Mutating a nanobody against an Undibacterium DUF6086 protein

The target was a DUF6086 family protein from an unclassified Undibacterium: MGYWIGIGDKSIWQPSLTIGKLFIAQIRVMENVLKLESGFVEQASDMFDIHEDQLNVFIAKLCEFQTESRHVVLKSQLLPTLAIMIELFKRVNSGNFEKLLVSEELLAISAEVSKSMPS

The starting binder was a 126-residue nanobody: QVQLQESGGGLVQAGGSLRLSCAASGSISNIYLMGWYRQAPGKEREFVAGILRNRRAFYADSVKGRFTISRDNAKNTVYLQMNSLKPEDTAVYYCAVALRYNPRPKYVSEEAYDYWGQGTQVTVSS

Predicted starting complex, target first:
């Protein structure tokens, strides 16, 4: 039994326990750095809801940082987590996905990780 | 407009099992969230288990692995199978439901639930 990430009773992503713990921990660190709520809200143990309005703002800000920054370390630190967030955002709000500022590198990594992200 | 009727409580020895049921009736067609809470003497009421309309279940850490929640959507009934009971499971158990999805309250928060049962006593003797 792993993590469950969804909207209401719709499953969006069911990572393993280890992957889910790591992902959420990374999200919480980024929330603290940006002083923004991410939209990943714990509903019960290992069960999270995606609040789209919060996620939209949060992911847009991270994409701007990743794409526009000249700091190699910052760009590198954001890529793994943001690649996963890109795929989750596509699953919950494909209409607004095209408005995101997404680098070619980020798109490539997101496409690869998406192959291993069961709903 | 919704009435909850609990059954299945009682006295059991430690290590034993009980199965609780709660049937919802009234002007309802589909219940989004059903759950169980409990309140031991001198303690605050606490979340035990919940289950969504799609049957995704979730549990308090203290009961995980021992309790199983399930639901019959056709009967608007939620069940709690309680195995390996301990004296600390002694409490009044309450059924609760939410009719519609609400993104703001956590499912483990009492605010997530619209209707509550009267409670059924579970007593686990040593």
């Amino acid at each position: 039994m792993g993590y469950w990430i969804g909207i209401g009773d719709k499953s969006i992503w069911q990572p393993s326990l280890t992957i889910g713990k790591l992902f959420i921990a990374q999200i919480r660190v980024m929330e603290n750095v940006l002083k923004l709520e991410s939209g990943f809200v714990e509903q019960a143990s290992d069960m999270f809801d995606i609040h789209e309005d919060q996620l939209n703002v949060f992911i847009a800000k991270l994409c701007e940082f990743q794409t526009e920054s000249r700091h190699v370390v910052l760009k590198s630190q954001l890529l793994p987590t943001l690649a996963i967030m890109i795929e989750l955002f596509k699953r919950v709000n494909s209409g607004n996905f095209e408005k995101l500022l997404v680098s070619e590198e980020l798109l490539a990594i997101s496409a690869e990780v998406s192959k291993s992200m069961p709903s | 407009q919704v009435q909850l009727q609990e059954s299945g409580g009682g006295l059991v020895q430690a290590g034993g099992s009980l199965r609780l049921s709660c049937a919802a009736s009234g002007s309802i067609s589909n219940i989004y969230l059903m759950g169980w809470y409990r309140q031991a003497p001198g303690k605050e009421r606490e979340f035990v288990a919940g289950i969504l309309r799609n049957r995704r279940a979730f549990y308090a850490d203290s009961v995980k692995g021992r309790f199983t929640i399930s639901r019959d959507n056709a009967k608007n009934t939620v069940y709690l199978q309680m195995n390996s009971l301990k004296p600390e499971d002694t409490a009044v158990y309450y059924c609760a439901v939410a009719l519609r999805y609400n993104p703001r309250p956590k499912y483990v928060s009492e605010e997530a639930y619209d209707y509550w049962g009267q409670g059924t006593q579970v007593t686990v003797s040593s």

The site lay mostly on strands of the target, including W4, G8, E42, Q43, A44, M47 and D49, with D9, S45 and H51 in loops. It offered acidic groups alongside nonpolar surface, and all three of the nanobody's binding loops (CDR1 to CDR3) reached it. Residues are numbered sequentially along each chain, without an antibody numbering scheme.

All structures and effects on binding here were computed from predictions of the complex, and none was measured. Each design was made from the best one so far, called the template.

K106A, in CDR3, was predicted to strengthen binding. The lysine had only grazed target E42 and Q43, whereas alanine settled against Q43, and binder R104 gained contact with target H51. A small side chain may have let the loop sit closer to the strand. This design became the template.

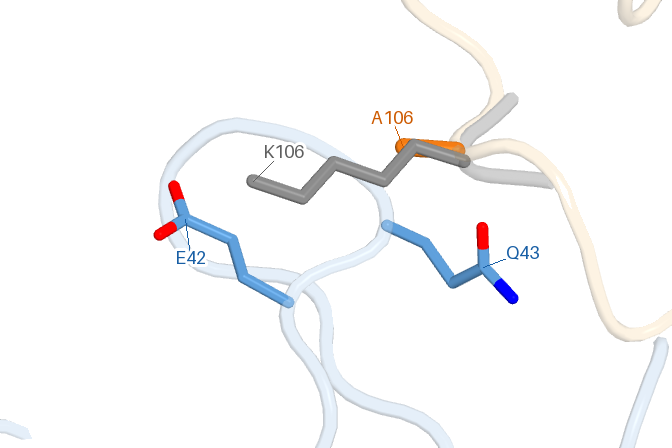
K106A beside target E42 and Q43, with the old side chain in gray, the new one in orange and target residues in blue. In every panel, a dashed line is a polar contact in that particular model; the text counts only contacts that most of the models share.

F58T, in CDR2, brought a large predicted loss. Phenylalanine had rested on target A44 and M47, and with threonine the nanobody could not be placed reliably. A short, partly polar side chain probably could not cover this nonpolar patch. The template kept F58.

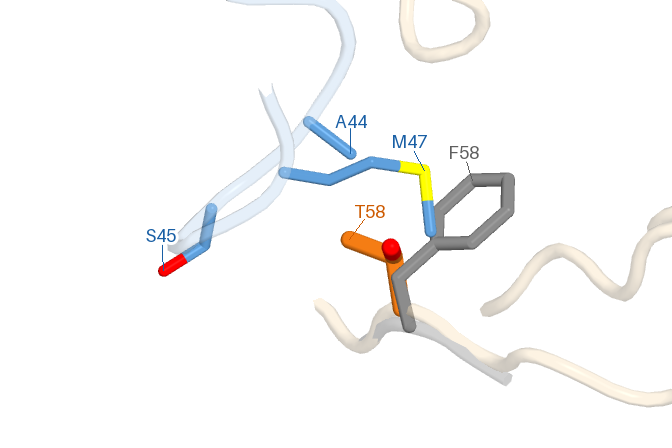
F58T overlaid on the template's pose, near target A44, S45 and M47.

N54H/P103N/Y107D, spanning CDR2 and CDR3, was predicted to be severely damaging and was dropped. In the template, binder N54 hydrogen-bonded to the backbone of target D9. Binder P103 touched target H51, binder Y107 lay against target Q43 and M47, and both bonded to Q43 through their backbones. The variant gave no dependable complex. Putting aspartate near an already acidic surface may have hurt, but the three effects could not be separated.

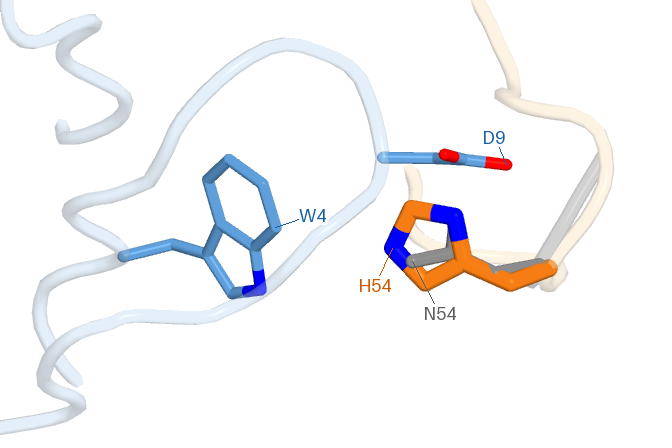
N54H overlaid on the template's pose, near target W4 and D9.

A106R was predicted to weaken binding. Arginine formed a hydrogen bond to the backbone of target E42, but alanine's packing on target Q43 disappeared, as did the contact between binder R104 and target H51. The new bond apparently did not repay the loss of close fit, and A106 stayed.

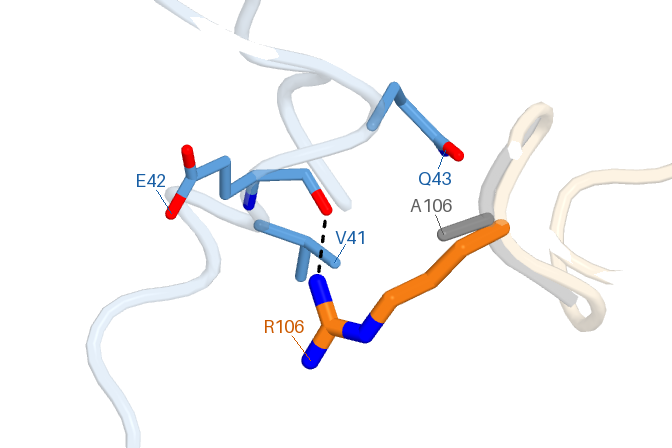
A106R with target V41, E42 and Q43.

For Y107F, in CDR3, the prediction was a loss. Phenylalanine still lay against target Q43 and M47 and also reached D49, but the backbone-to-backbone hydrogen bond with Q43 was gone. Binder P103 and A106 also lost contacts with Q43, while new ones appeared elsewhere, including a salt bridge from binder R104 to target D53. Removing the hydroxyl seemed to shift the loop as a whole, so the template retained tyrosine.

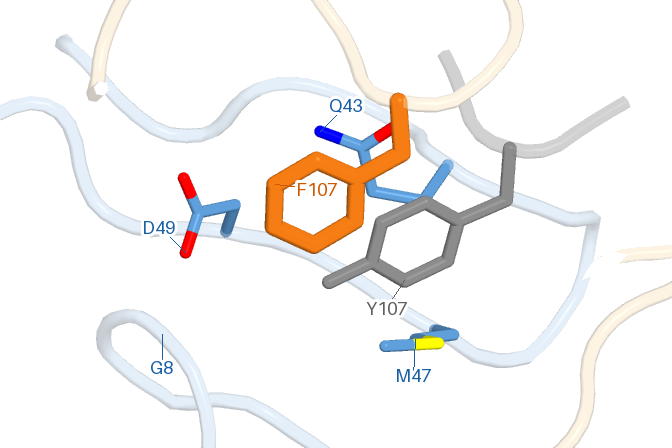
Y107F among target G8, Q43, M47 and D49.

Y101V, also in CDR3, was predicted to weaken binding greatly and was not kept. Tyrosine had packed against target G8 and D49 and hydrogen-bonded to D49. With valine, no trustworthy binding arrangement emerged, plausibly because it is much shorter and has no polar group to offer a carboxylate.

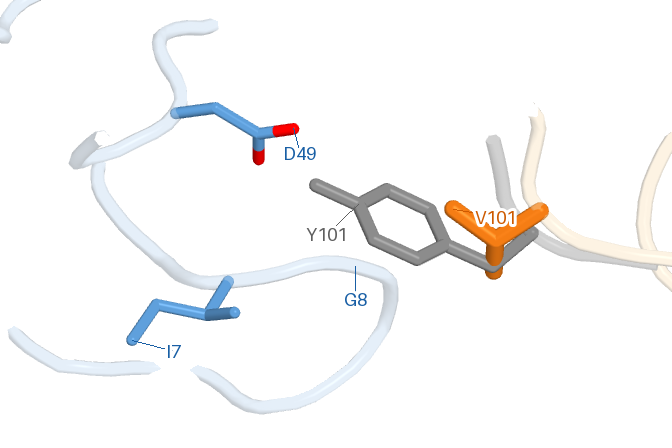
Y101V overlaid on the template's pose, near target I7, G8 and D49.

Y32F, in CDR1, was predicted to be advantageous. The ring stayed against target G8 and D9 but gave up its hydrogen bond to the D9 backbone, and a salt bridge from binder framework residue K64 to target D46 was also lost. These contacts did not explain the gain, although they suggested that the hydroxyl was dispensable. The template now carried Y32F/K106A.

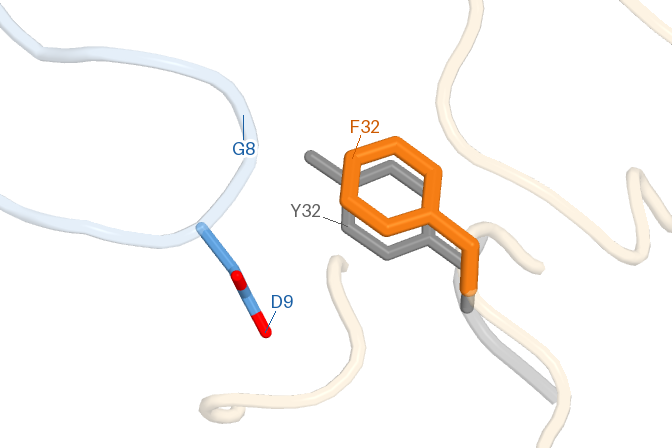
Y32F next to target G8 and D9.

A106K, which restored the original lysine, produced a predicted loss. Lysine again only brushed target E42 and Q43. Binder K64 gained a hydrogen bond to target S45, but binder P103 lost its bond to target Q43 and binder R104 left target H51. Both long, basic residues had now fared worse than alanine, suggesting that fit mattered more here than charge. Alanine remained.

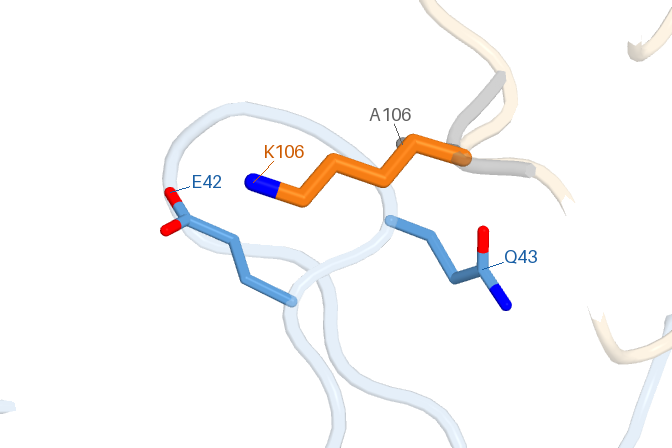
A106K with target E42 and Q43.

Y101I was predicted to be highly damaging, leaving the template unchanged. Where tyrosine had engaged target G8 and D49, isoleucine yielded no reliable complex to inspect. Like valine, it is nonpolar and branches close to the backbone, so it probably left D49 without a partner.

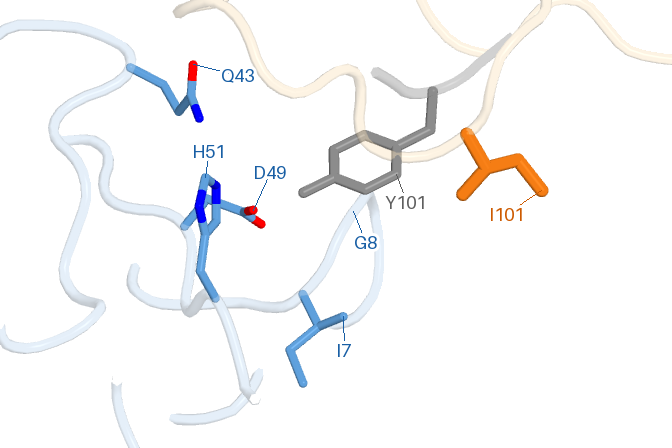
Y101I with target I7, G8, Q43, D49 and H51.

N30S/R56Y/Y101K, with one mutation in each CDR, gave a predicted gain. Binder K101 kept the contact with target G8 and made a salt bridge with target D49 in place of tyrosine's hydrogen bond. Binder Y56 packed against target W4 and M47 as arginine had, though without arginine's hydrogen bond to target Q14. Position 30 made no lasting contact before or after. Elsewhere, binder L52 gained contact with W4, while binder P103 and R104 loosened from target H51 and P103 lost its bond to target Q43. Charge pairing at D49 and aromatic packing at W4 were both plausible contributors, but neither was tested alone. All three mutations entered the template.

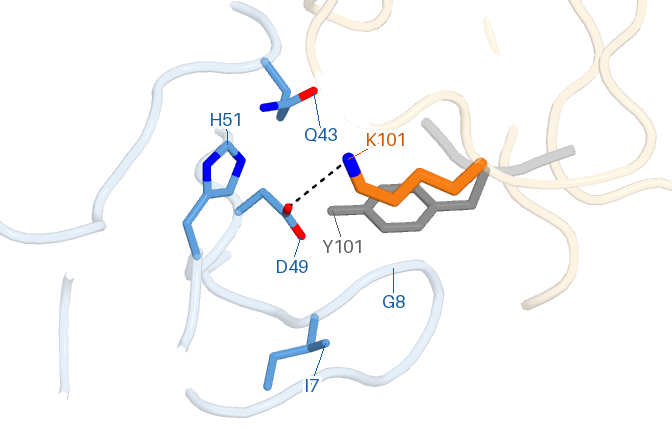
Y101K with target I7, G8, Q43, D49 and H51.

Y56I, in CDR2, was predicted to weaken binding sharply. Isoleucine touched the same target residues, W4 and M47, so a change of partners did not account for the result. Tyrosine and the earlier arginine both end in broad, flat groups, which may cover tryptophan and methionine better than a short, branched chain does. Y56 stayed.

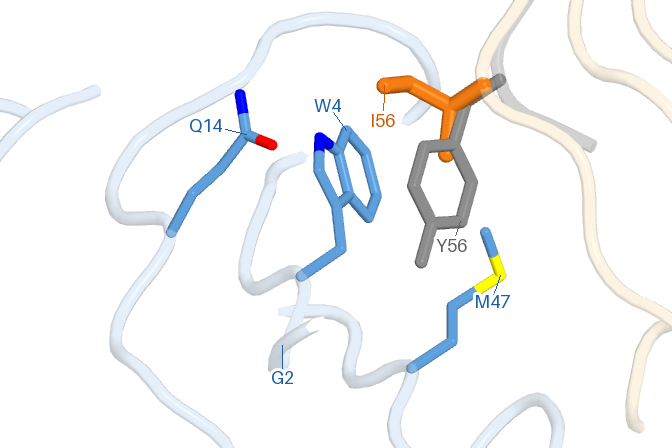
Y56I near target G2, W4, Q14 and M47.

With Y56E came a large predicted loss, and the design was set aside. Tyrosine's packing on target W4 and M47 gave way to an uncertain placement of the whole nanobody. Glutamate was probably costly to bury against these nonpolar side chains, particularly at an acidic site.

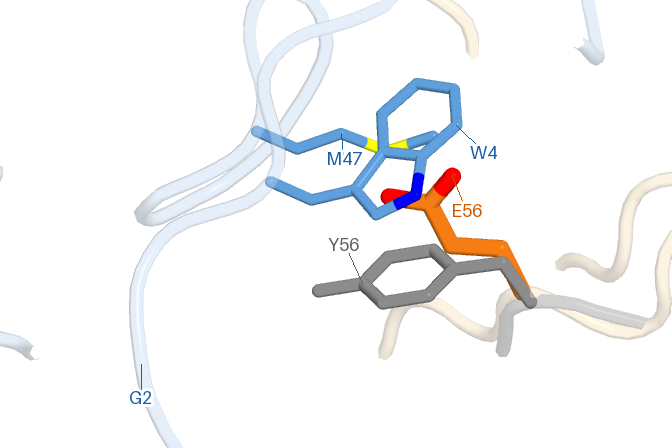
Y56E overlaid on the template's pose, near target G2, W4 and M47.

L33I/R100S/A112S, in CDR1 and CDR3, was predicted to be very damaging and was not carried forward. None of these positions consistently touched the target in either design, so the contacts offered no explanation. One or more may have supported the shape of the binding loops.

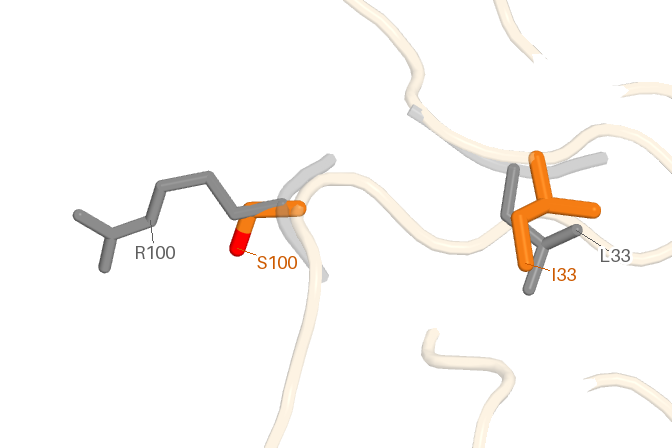
L33I and R100S on the binder, with no target residue close enough to be drawn.

R53K/P103G/V108I, in CDR2 and CDR3, led to a steep predicted loss. Binder R53 had formed a salt bridge with target D9, which lysine scarcely reached. Position 103 only skimmed target H51 as either residue. Binder I108 preserved valine's backbone bond with target Q43 and its contact with target A44, and added packing on Q43. The missing salt bridge was the most visible suspect, though glycine may also have loosened CDR3, and neither effect was isolated. The template stood.

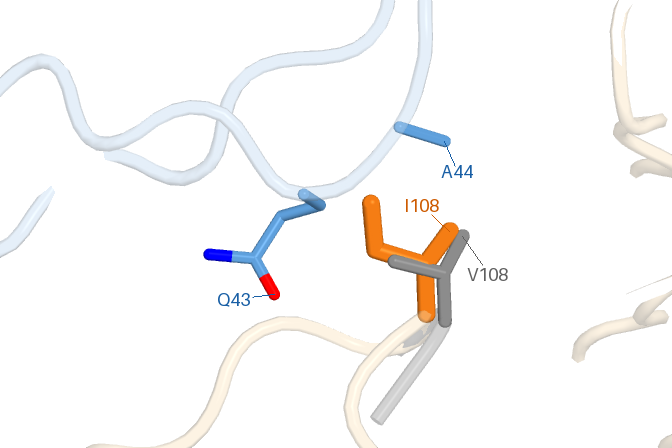
V108I beside target Q43 and A44.

F32L/F58I/K101S was predicted to weaken binding severely and was discarded. In the template, binder F32 had covered target G8 and D9, binder F58 had covered target A44 and M47, and binder K101 had paired with target D49. With all three made smaller, no convincing complex was found. This echoed the earlier losses at positions 58 and 101, but could not be assigned to any one mutation.

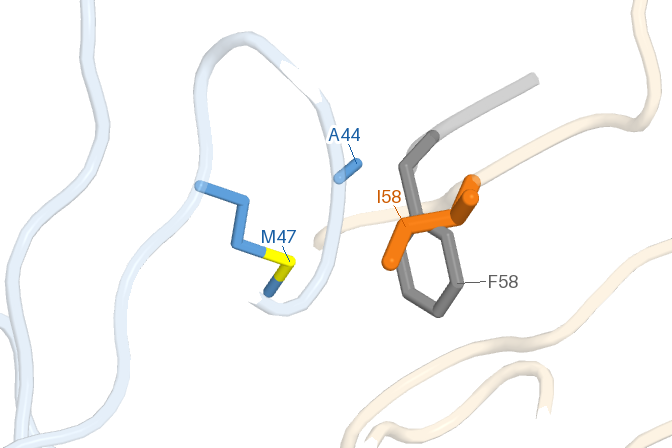
F58I beside target A44 and M47.

The best design overall carried N30S/Y32F/R56Y/Y101K/K106A, with a confidently modelled interface and a large predicted gain over the start. Its sequence was: QVQLQESGGGLVQAGGSLRLSCAASGSISSIFLMGWYRQAPGKEREFVAGILRNRYAFYADSVKGRFTISRDNAKNTVYLQMNSLKPEDTAVYYCAVALRKNPRPAYVSEEAYDYWGQGTQVTVSS

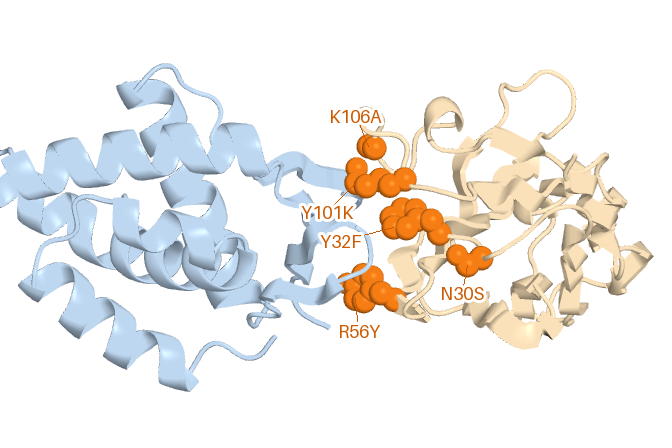
The whole final complex, with the target in pale blue, the binder in pale orange and side chains that differ from the start as orange spheres.

Against this target, the predictions favored a binder that paired with the aspartates and covered the nonpolar surface beside them. Target D9 was held by a salt bridge from binder R53 and a hydrogen bond from binder N54, although both positions were changed only in combinations. Nearby, phenylalanine was preferred to tyrosine at binder position 32. Target D49 appeared to want a long hydrogen-bond donor at binder position 101, either tyrosine or the lysine of the best design. The target patch of W4, A44 and M47 was best served by aromatic rings at binder positions 56 and 58, alongside L52. At target Q43, the favored arrangement was a small alanine at binder position 106, followed by Y107 and V108 bonding backbone to backbone with the strand.

The predictions argued against valine or isoleucine at binder position 101, isoleucine or glutamate at 56, threonine at 58, long basic side chains at 106 and removal of the hydroxyl at 107. They also favored leaving binder L33, R100 and A112 intact as a group, even though these made no regular contact with the target.